The target was an ASCH domain-containing protein from Armatimonadota.

Target sequence: MAKKTWAQKMESGGDPEIETAAKDFSWVKAGTRILILNPRIVRDRVAKLGVGEFKTPAELREEWAGEYGADMTCPLTVGIFLRIVSEAAWDEHLAGAPLDSVTPFWRVVDPKSPLAKKLRCGQEFLAEMRAREAA

Starting nanobody (VHH), numbered sequentially along the chain: EVQLVESGGGLVQPGGSLRLSCAASDYEDFIATMGWYRQAPGKGREFVAAINWLDKTNYADSVKGRFTISRDNSKNTVYLQMNSLRAEDTAVYYCAALSVYRGLRTYWGQGTQVTVSS

Here is the predicted structure of the unmutated complex.
């Protein structure tokens, strides 16, 4: 099977759902109502962050859980969706899009985070962008 | 659709070692966690170990210090190194993968028998 592009991965998933936590690979109490989003919603929310406006994934998950009436937003799915959003934005930049026209993933992804280590842009890029915007 | 292929089970004496492998044949970047469950005769299926896409590991208390889960560099195969095996480790071991493509969905392998016997 051919690997999907990051742009194709942005089209994955369905409408937002609230699922009840099961015991499989569980890191939450069974019965917890967990919000599952999709990459497109995550992209749209990240795109609203302005220059110098930084939020952590934990802050965003809390906001989204409240918005949808869930107990929490799944941190595993948000991490994977943030990676997809970030890599799709990076592909747009590599294809010539100016950084101010792509989804500003550096405003959410901490350079020291495990997620940052998975990104092709590199940890130094994240640190530089965040430092420039914080000045 | 994730397909999981286990290998490495067998018969071993107490105190011995085995290494289980699980390969995902249709890997997508939506696999959040891979791991192992086991089921002994007459008992329910119990969690053994897992490794997530960020390489964080989690273990059942009964296997901590004896079992180690790891992933190869391609990230499509996980391993369970089982050391200091005991009779109570005898079970069918199932590979499991948690996909986040459309909600939380668990895929299971067919299982591999581990027997610890004198």
């Amino acid at each position: 099977m051919a690997k999907k592009t990051w742009a194709q991965k942005m089209e994955s998933g369905g409408d937002p759902e609230i699922e009840t936590a099961a015991k499989d690979f569980s890191w939450v109490k069974a019965g917890t109502r967990i919000l599952i989003l999709n990459p497109r919603i995550v992209r749209d929310r990240v795109a609203k962050l302005g220059v110098g406006e930084f939020k952590t994934p934990a802050e965003l998950r809390e906001e989204w859980a409240g918005e949808y009436g869930a107990d929490m937003t799944c941190p595993l799915t948000v991490g994977i969706f943030l990676r997809i959003v970030s890599e799709a934005a990076w592909d747009e930049h590599l294809a010539g899009a100016p950084l101010d026209s792509v989804t500003p993933f550096w405003r959410v992804v901490d350079p020291k985070s495990p997620l940052a280590k998975k990104l092709r842009c590199g940890q130094e890029f994240l640190a530089e962008m965040r430092a420039r915007e914080a000045a | 659709e994730v397909q999981l292929v286990e290998s490495g089970g067998g018969l071993v004496q107490p105190g011995g070692s085995l290494r289980l492998s699980c390969a995902a044949s249709d890997y997508e970047d939506f696999i959040a966690t891979m791991g192992w469950y086991r089921q002994a005769p007459g008992k329910g299926r119990e969690f053994v170990a897992a490794i997530n896409w960020l390489d964080k590991t989690n273990y059942a208390d009964s296997v901590k210090g004896r079992f180690t889960i790891s992933r190869d560099n391609s990230k499509n195969t996980v391993y369970l190194q089982m050391n200091s095996l005991r009779a109570e480790d005898t079970a069918v071991y199932y590979c499991a993968a948690l996909s986040v493509y459309r909600g939380l969905r668990t895929y299971w392998g067919q299982g591999t028998q581990v027997t610890v016997s004198s």

None of these binders was made or tested, and all structures and binding effects are predictions.

Round 1 introduced A97->W/Y101->Q into the binder's CDR3, and computed binding went down sharply. A97 had made no steady contact, whereas Y101 had rested against target S12 and shared a backbone hydrogen bond with target G13. The variant could not be placed reliably on the target, so its contacts offered no explanation. The starting design remained the current lead.

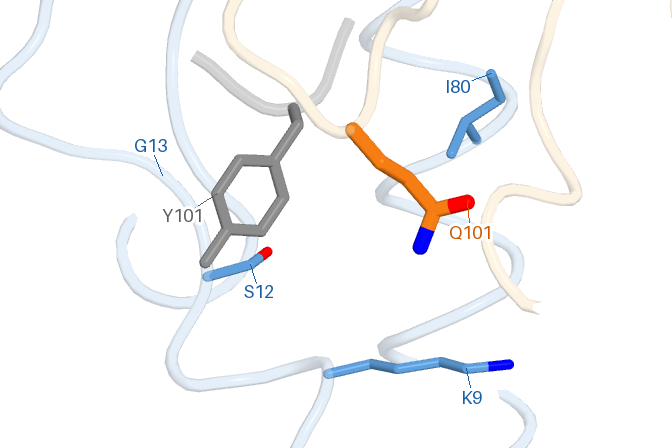
Y101->Q is laid onto the earlier pose near target K9, S12, G13 and I80, with the old side chain gray, the new one orange and target residues blue. Throughout, dashed lines are the polar contacts of just the one model drawn; the text counts only contacts that most of the models share.

Round 2 combined N52->D/L98->R/Y101->R, for a large predicted loss. N52 in CDR2 had lacked a steady partner, and L98 in CDR3 had only grazed target F25, W27 and L76. Again no dependable pose emerged. Both rounds had replaced Y101, which suggested that the tyrosine mattered without proving it.

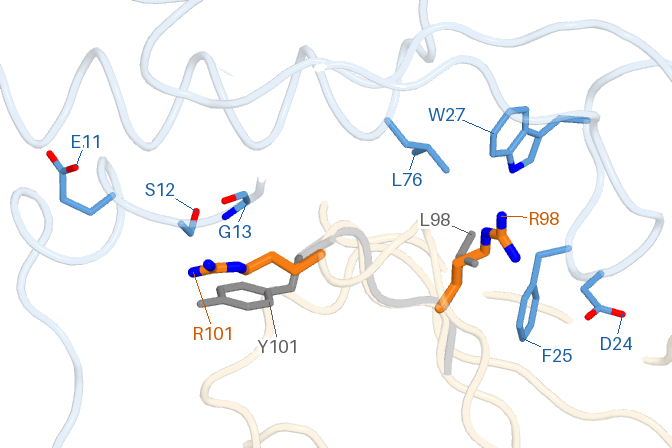
Y101->R and L98->R are laid onto the earlier pose near target S12, G13, F25, W27 and L76.

In round 3, the CDR3 changes V100->L/G103->P/L104->I were expected to reduce affinity greatly. V100 had packed against target T77 and I80, while L104 had met target I36 and C74 and made a backbone hydrogen bond to target E19. The variant's position was uncertain. Exchanging flexible glycine for rigid proline may have distorted the loop, but that change was not isolated.

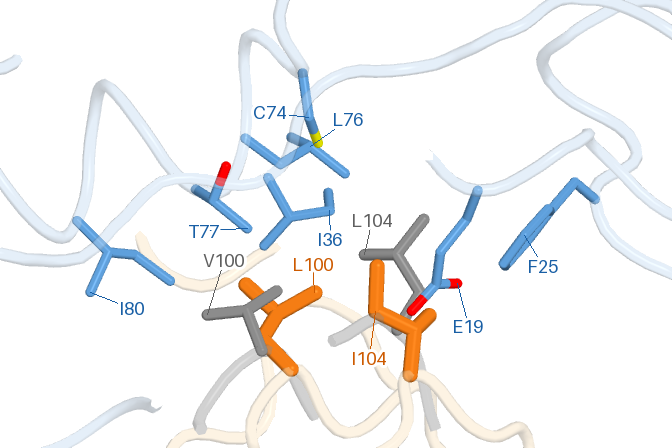
L104->I and V100->L are shown with target E19, I36, C74, T77 and I80.

Round 4 made the single CDR1 change G35->Y, which was predicted to bind more tightly and became the current lead. Neither residue touched the target steadily, so direct contacts did not explain the gain. A large side chain in place of glycine may have supported the binder's neighboring loops.

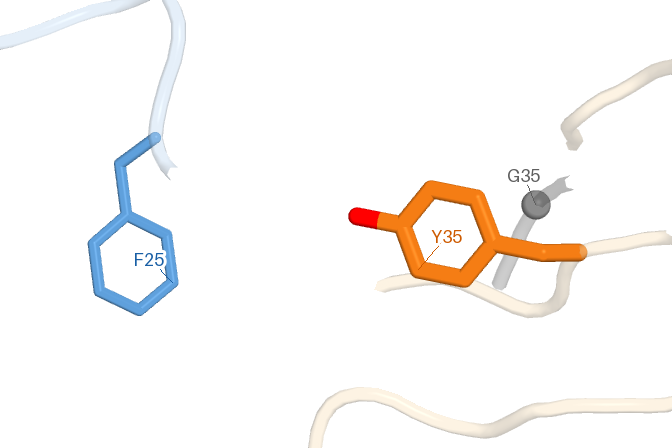
G35->Y is shown with target F25.

Round 5 tried Y35->G/N58->Y/L98->R, and computed binding went down. Y58 in CDR2 reached target W27, and R98 formed a salt bridge with target E19 while leaning on target F25. However, binder L104 lost its contacts with target W27 and C74. Undoing the previous gain at position 35 plausibly outweighed the new interactions, and the current lead kept Y35.

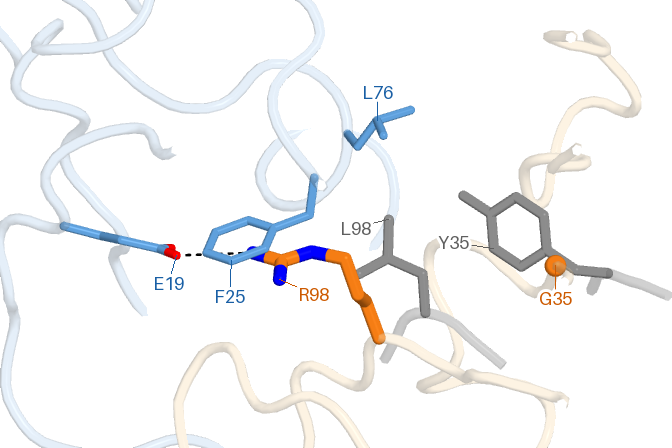
L98->R and Y35->G are shown with target E19, F25 and L76.

Round 6 paired D55->N/Y101->S, a combination expected to hurt. Neutralizing D55 in CDR2 removed its salt bridge with target K118. S101 kept the backbone hydrogen bond to target G13, which needs no particular side chain, but lost the tyrosine's packing against target S12. Either loss could have been responsible.

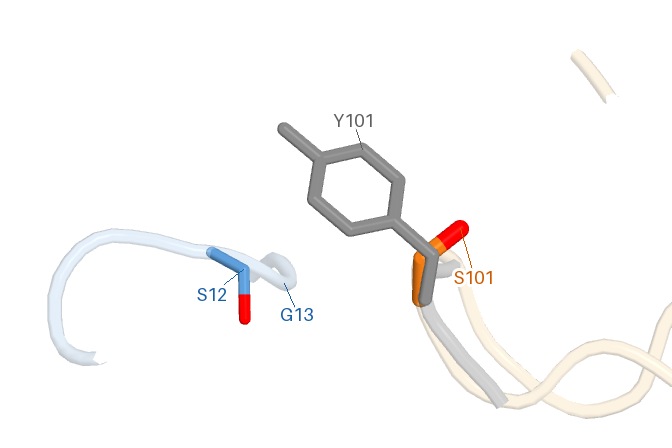
Y101->S is shown with target S12 and G13.

In round 7, N52->D/L54->W in CDR2 gave a predicted gain, and both changes were carried forward. L54 had touched target P114 and K118; the broad tryptophan ring kept these partners and added L76, G79 and L115. D52 also settled against target L76. Fuller coverage of this largely nonpolar patch probably helped, although the two changes could not be credited separately. The salt bridge from binder D55 to target K118 disappeared despite the gain, hinting that Y101->S had been the costlier change in round 6.

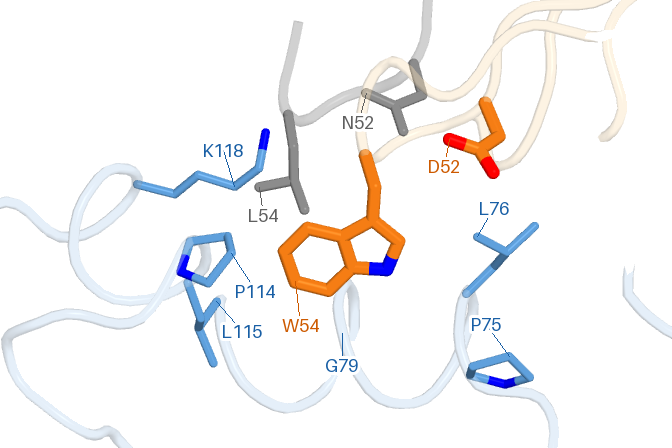
L54->W and N52->D are shown with target L76, G79, P114, L115 and K118.

Round 8 enlarged two CDR1 residues with F30->W/A32->I, and the variant was predicted to bind much more weakly. F30 had nestled against target K9, S12 and I84. W30 kept S12 but traded the others for target G13, P39 and F81. I32 still touched target L76, while binder V100 lost target I80. The extra bulk seemed to rearrange a fit that had suited the smaller residues.

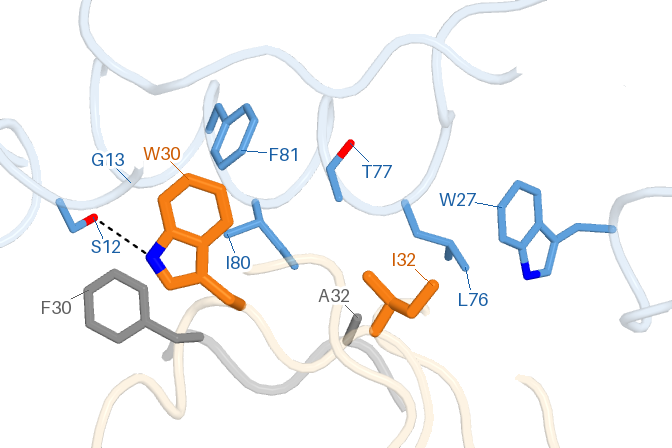
F30->W and A32->I are shown with target S12, G13, L76, I80 and F81.

Round 9 brought W53->F/N58->Y/V100->I and a large predicted loss. In CDR2, W53 had spanned target G79, I80, R83, L115 and K118. The smaller phenylalanine kept the backbone hydrogen bond to target K118 but no longer reached L115. Binder W54 also lost target K118, and binder R71 came near that lysine, putting like charges together. Since I100 kept the valine's partners and Y58 gained target S26, suspicion fell mainly on W53->F, though it was not isolated.

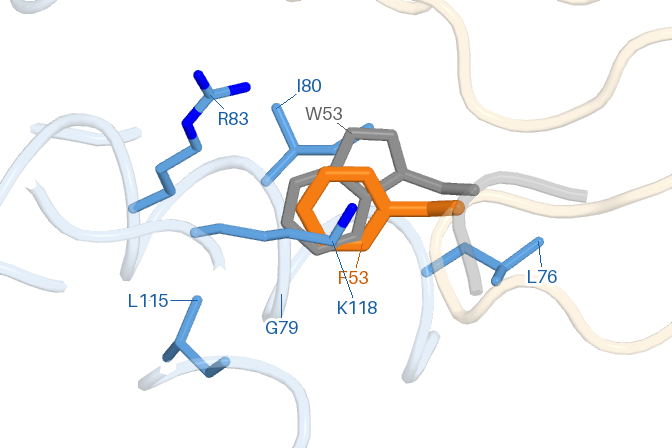
W53->F is shown with target G79, I80, R83, L115 and K118.

With W53->F/V100->I/Y101->R in round 10, computed binding fell steeply. All three original residues had been engaged, and in the current lead Y101 also packed against and hydrogen-bonded to target K4. An arginine near that lysine might have been repelled, but no trustworthy pose was available to check this.

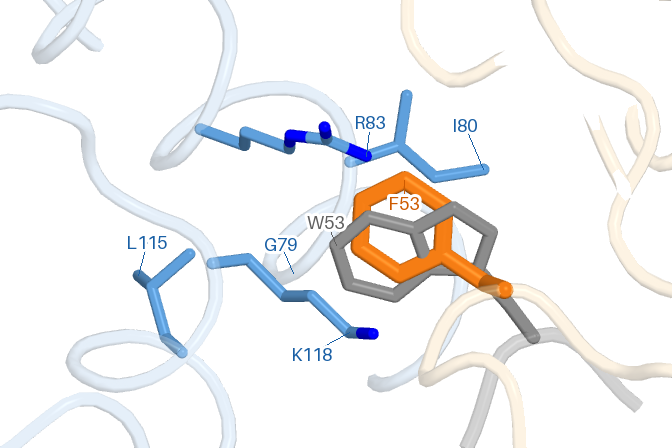
W53->F is shown with target G79, I80, R83, L115 and K118.

Round 11 tested E28->T/T33->R/N58->E, which was expected to reduce affinity. In CDR1, position 28 made no steady contact before or after, and R33 only brushed target S26, W27 and L76. E58 gained a hydrogen bond to target S26, while binder Y101 lost its packing against target K4. Charged groups are costly to draw out of water, and these may have gained too little in return.

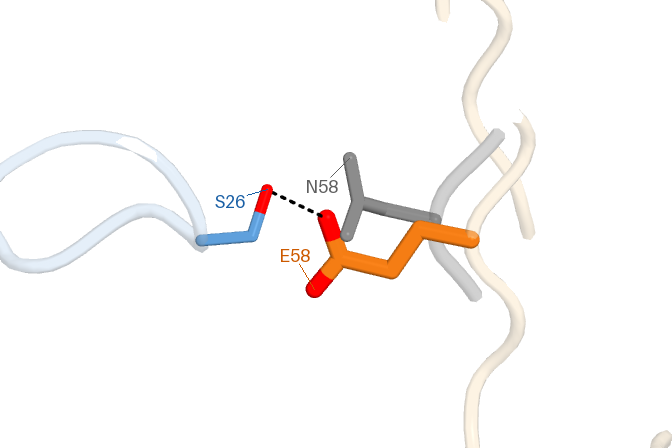
N58->E is shown with target S26.

Round 12 made F30->E alone, and the result was a predicted loss. The glutamate formed a salt bridge with target K9 and touched target I80, but gave up the ring's packing against target K9, S12 and I84. Even beside a lysine, aromatic packing appeared to be worth more here than a complementary charge.

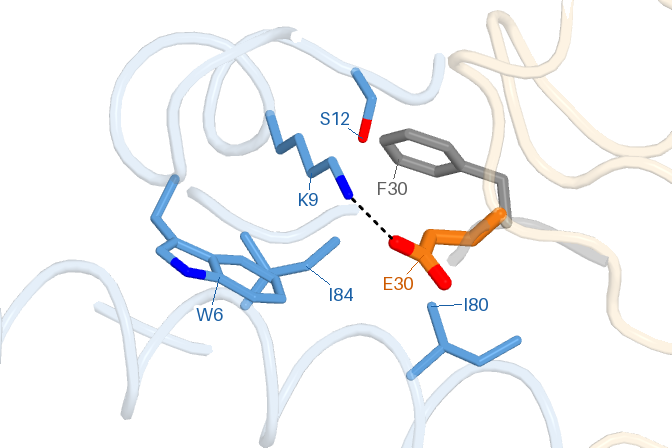
F30->E is shown with target K9, S12, I80 and I84.

In round 13, A32->W was expected to hurt badly. The tryptophan kept target L76 and added target I80, but the binder shifted on the target. Although some new packing appeared, binder D29 lost its salt bridge with target R83, F30 left target K9, and D52 left target L76. Binder R71 again approached target K118. Position 32 apparently had too little room for so large a ring.

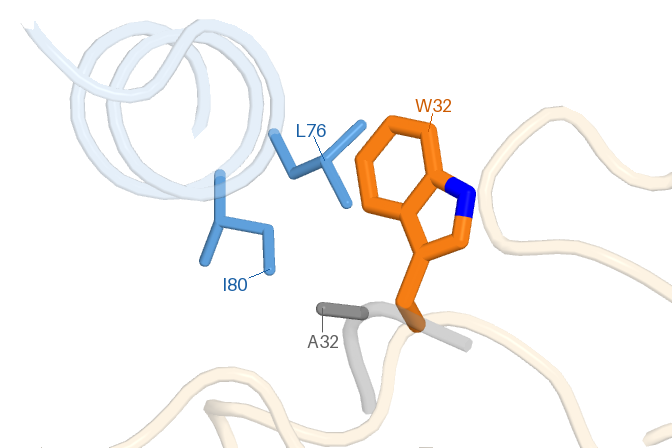
A32->W is shown with target L76 and I80.

Round 14 combined T33->I/N58->Y/L98->R, which was expected to enhance affinity and became the current lead. The old residues had at most skimmed the target. Now I33, Y58 and the framework residue F47 gathered around target F25, giving its ring nonpolar neighbors, and Y58 also met target S26. R98 formed a salt bridge with target E19, and binder L104 gained a backbone hydrogen bond to target E17.

Y58 and R98 had both been part of the loss in round 5. This time Y35 was retained and I33, D52 and W54 were present, so a loss for one combination had not ruled out its individual changes.

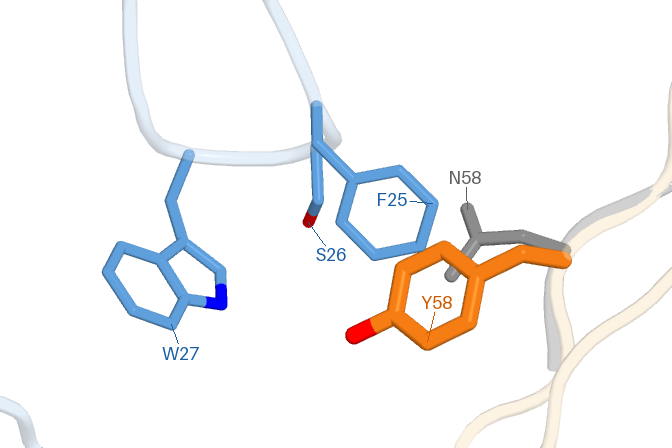
N58->Y is shown with target F25, S26 and W27.

Round 15 tried A32->I/W54->T, and the variant was predicted to bind more weakly. W54 had covered target G79, P114, L115 and K118, of which threonine reached only P114. I32 added target T77 and I80, but binder V100 lost I80, as in round 8, and binder W53 lost target R83. The isoleucine may simply have displaced a neighbor, while the threonine left a useful patch less covered.

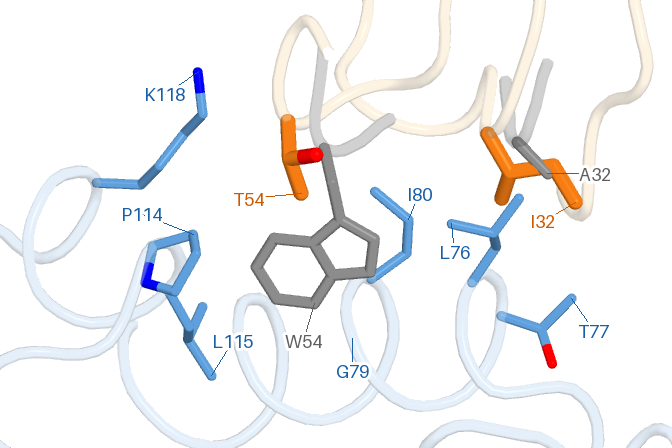
W54->T and A32->I are shown with target L76, T77, I80, P114, L115 and K118.

For W54->E/L104->F in round 16, computed binding went down. E54 touched only target P114 and formed no salt bridge with nearby K118. F104 kept target I36 and added C74 and T77, but lost the packing against target E19 and the backbone hydrogen bond to target E17. Either change could have contributed, although this round and the previous one both fitted a preference for a large ring at position 54.

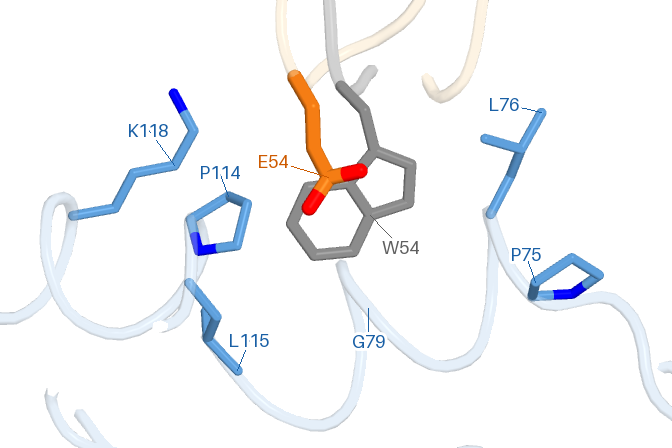
W54->E is shown with target G79, P114, L115 and K118.

Round 17 introduced F30->L/Y101->F/L104->P, for a predicted loss. L30 made only glancing contact where the phenylalanine had packed. F101 kept its interactions with target K4 and G13 but lost S12. P104 lay against target E17 and I36 without the former backbone hydrogen bond, consistent with proline having no amide hydrogen to donate. Each change removed something, so the cost may have been shared.

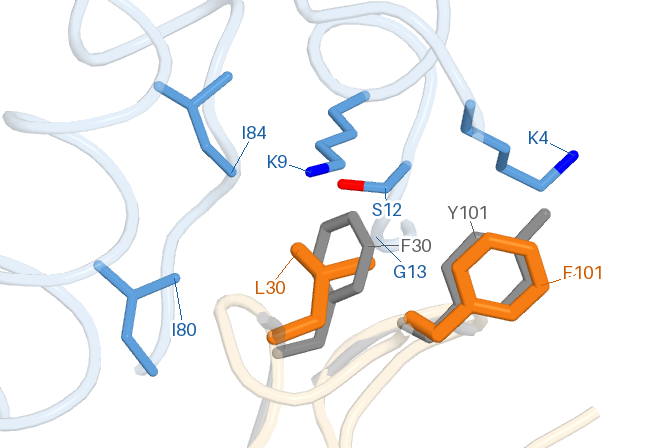
F30->L and Y101->F are shown with target K4, K9, S12, G13 and I84.

Round 18 made D26->V in CDR1, and predicted binding was essentially unchanged. Both residues merely grazed target M1, which suggested that side-chain chemistry mattered little at this edge of the interface. The change was not kept.

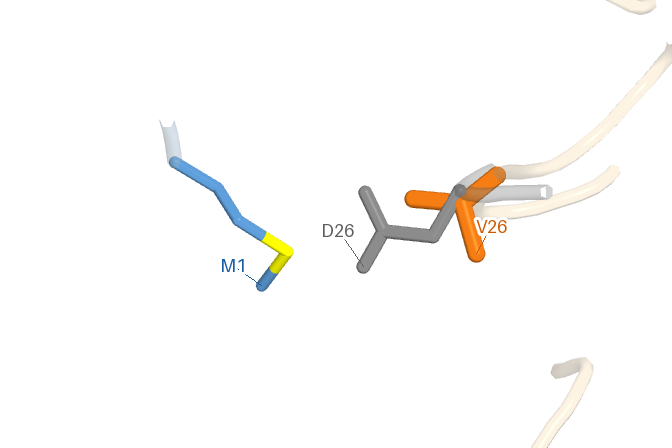
D26->V is shown with target M1.

The best design overall came from round 14. It carried T33->I/G35->Y/N52->D/L54->W/N58->Y/L98->R and was predicted to bind far more tightly than the starting nanobody, with a confidently modelled interface.

Final sequence: EVQLVESGGGLVQPGGSLRLSCAASDYEDFIAIMYWYRQAPGKGREFVAAIDWWDKTYYADSVKGRFTISRDNSKNTVYLQMNSLRAEDTAVYYCAARSVYRGLRTYWGQGTQVTVSS

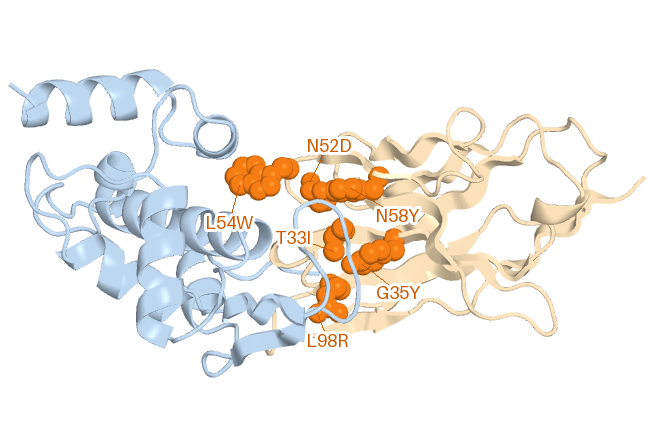
The whole final complex is shown with the target pale blue, the binder pale orange and the side chains that differ from the start as orange spheres.

Taken together, the predictions favored aromatic residues at the main contacts: binder F30 against target K9, S12 and I84, and binder W53 and W54 across the patch formed by target G79, I80, R83, P114, L115 and K118. In CDR3, they favored compact V100 against target T77, I80 and F81, Y101 against target K4 and S12, and L104 against target E19 and I36, with backbone hydrogen bonds to target G13 and E17. They also favored nonpolar surfaces from binder I33, F47 and Y58 around target F25, small A32 along with D52 beside target L76, and tyrosine at binder position 35 despite its lack of steady contact. Complementary charges paired binder D29 with target K9 and R83, and binder R98 with target E19.

The predictions argued most directly against a bulky ring at binder position 32 and against trading the F30 ring for a negative charge. On evidence from combined changes only, they also disfavored shrinking W53 or W54, replacing Y101, enlarging V100 and putting proline at position 103 or 104. A new salt bridge or hydrogen bond did not ensure a predicted gain when established packing was lost along with it.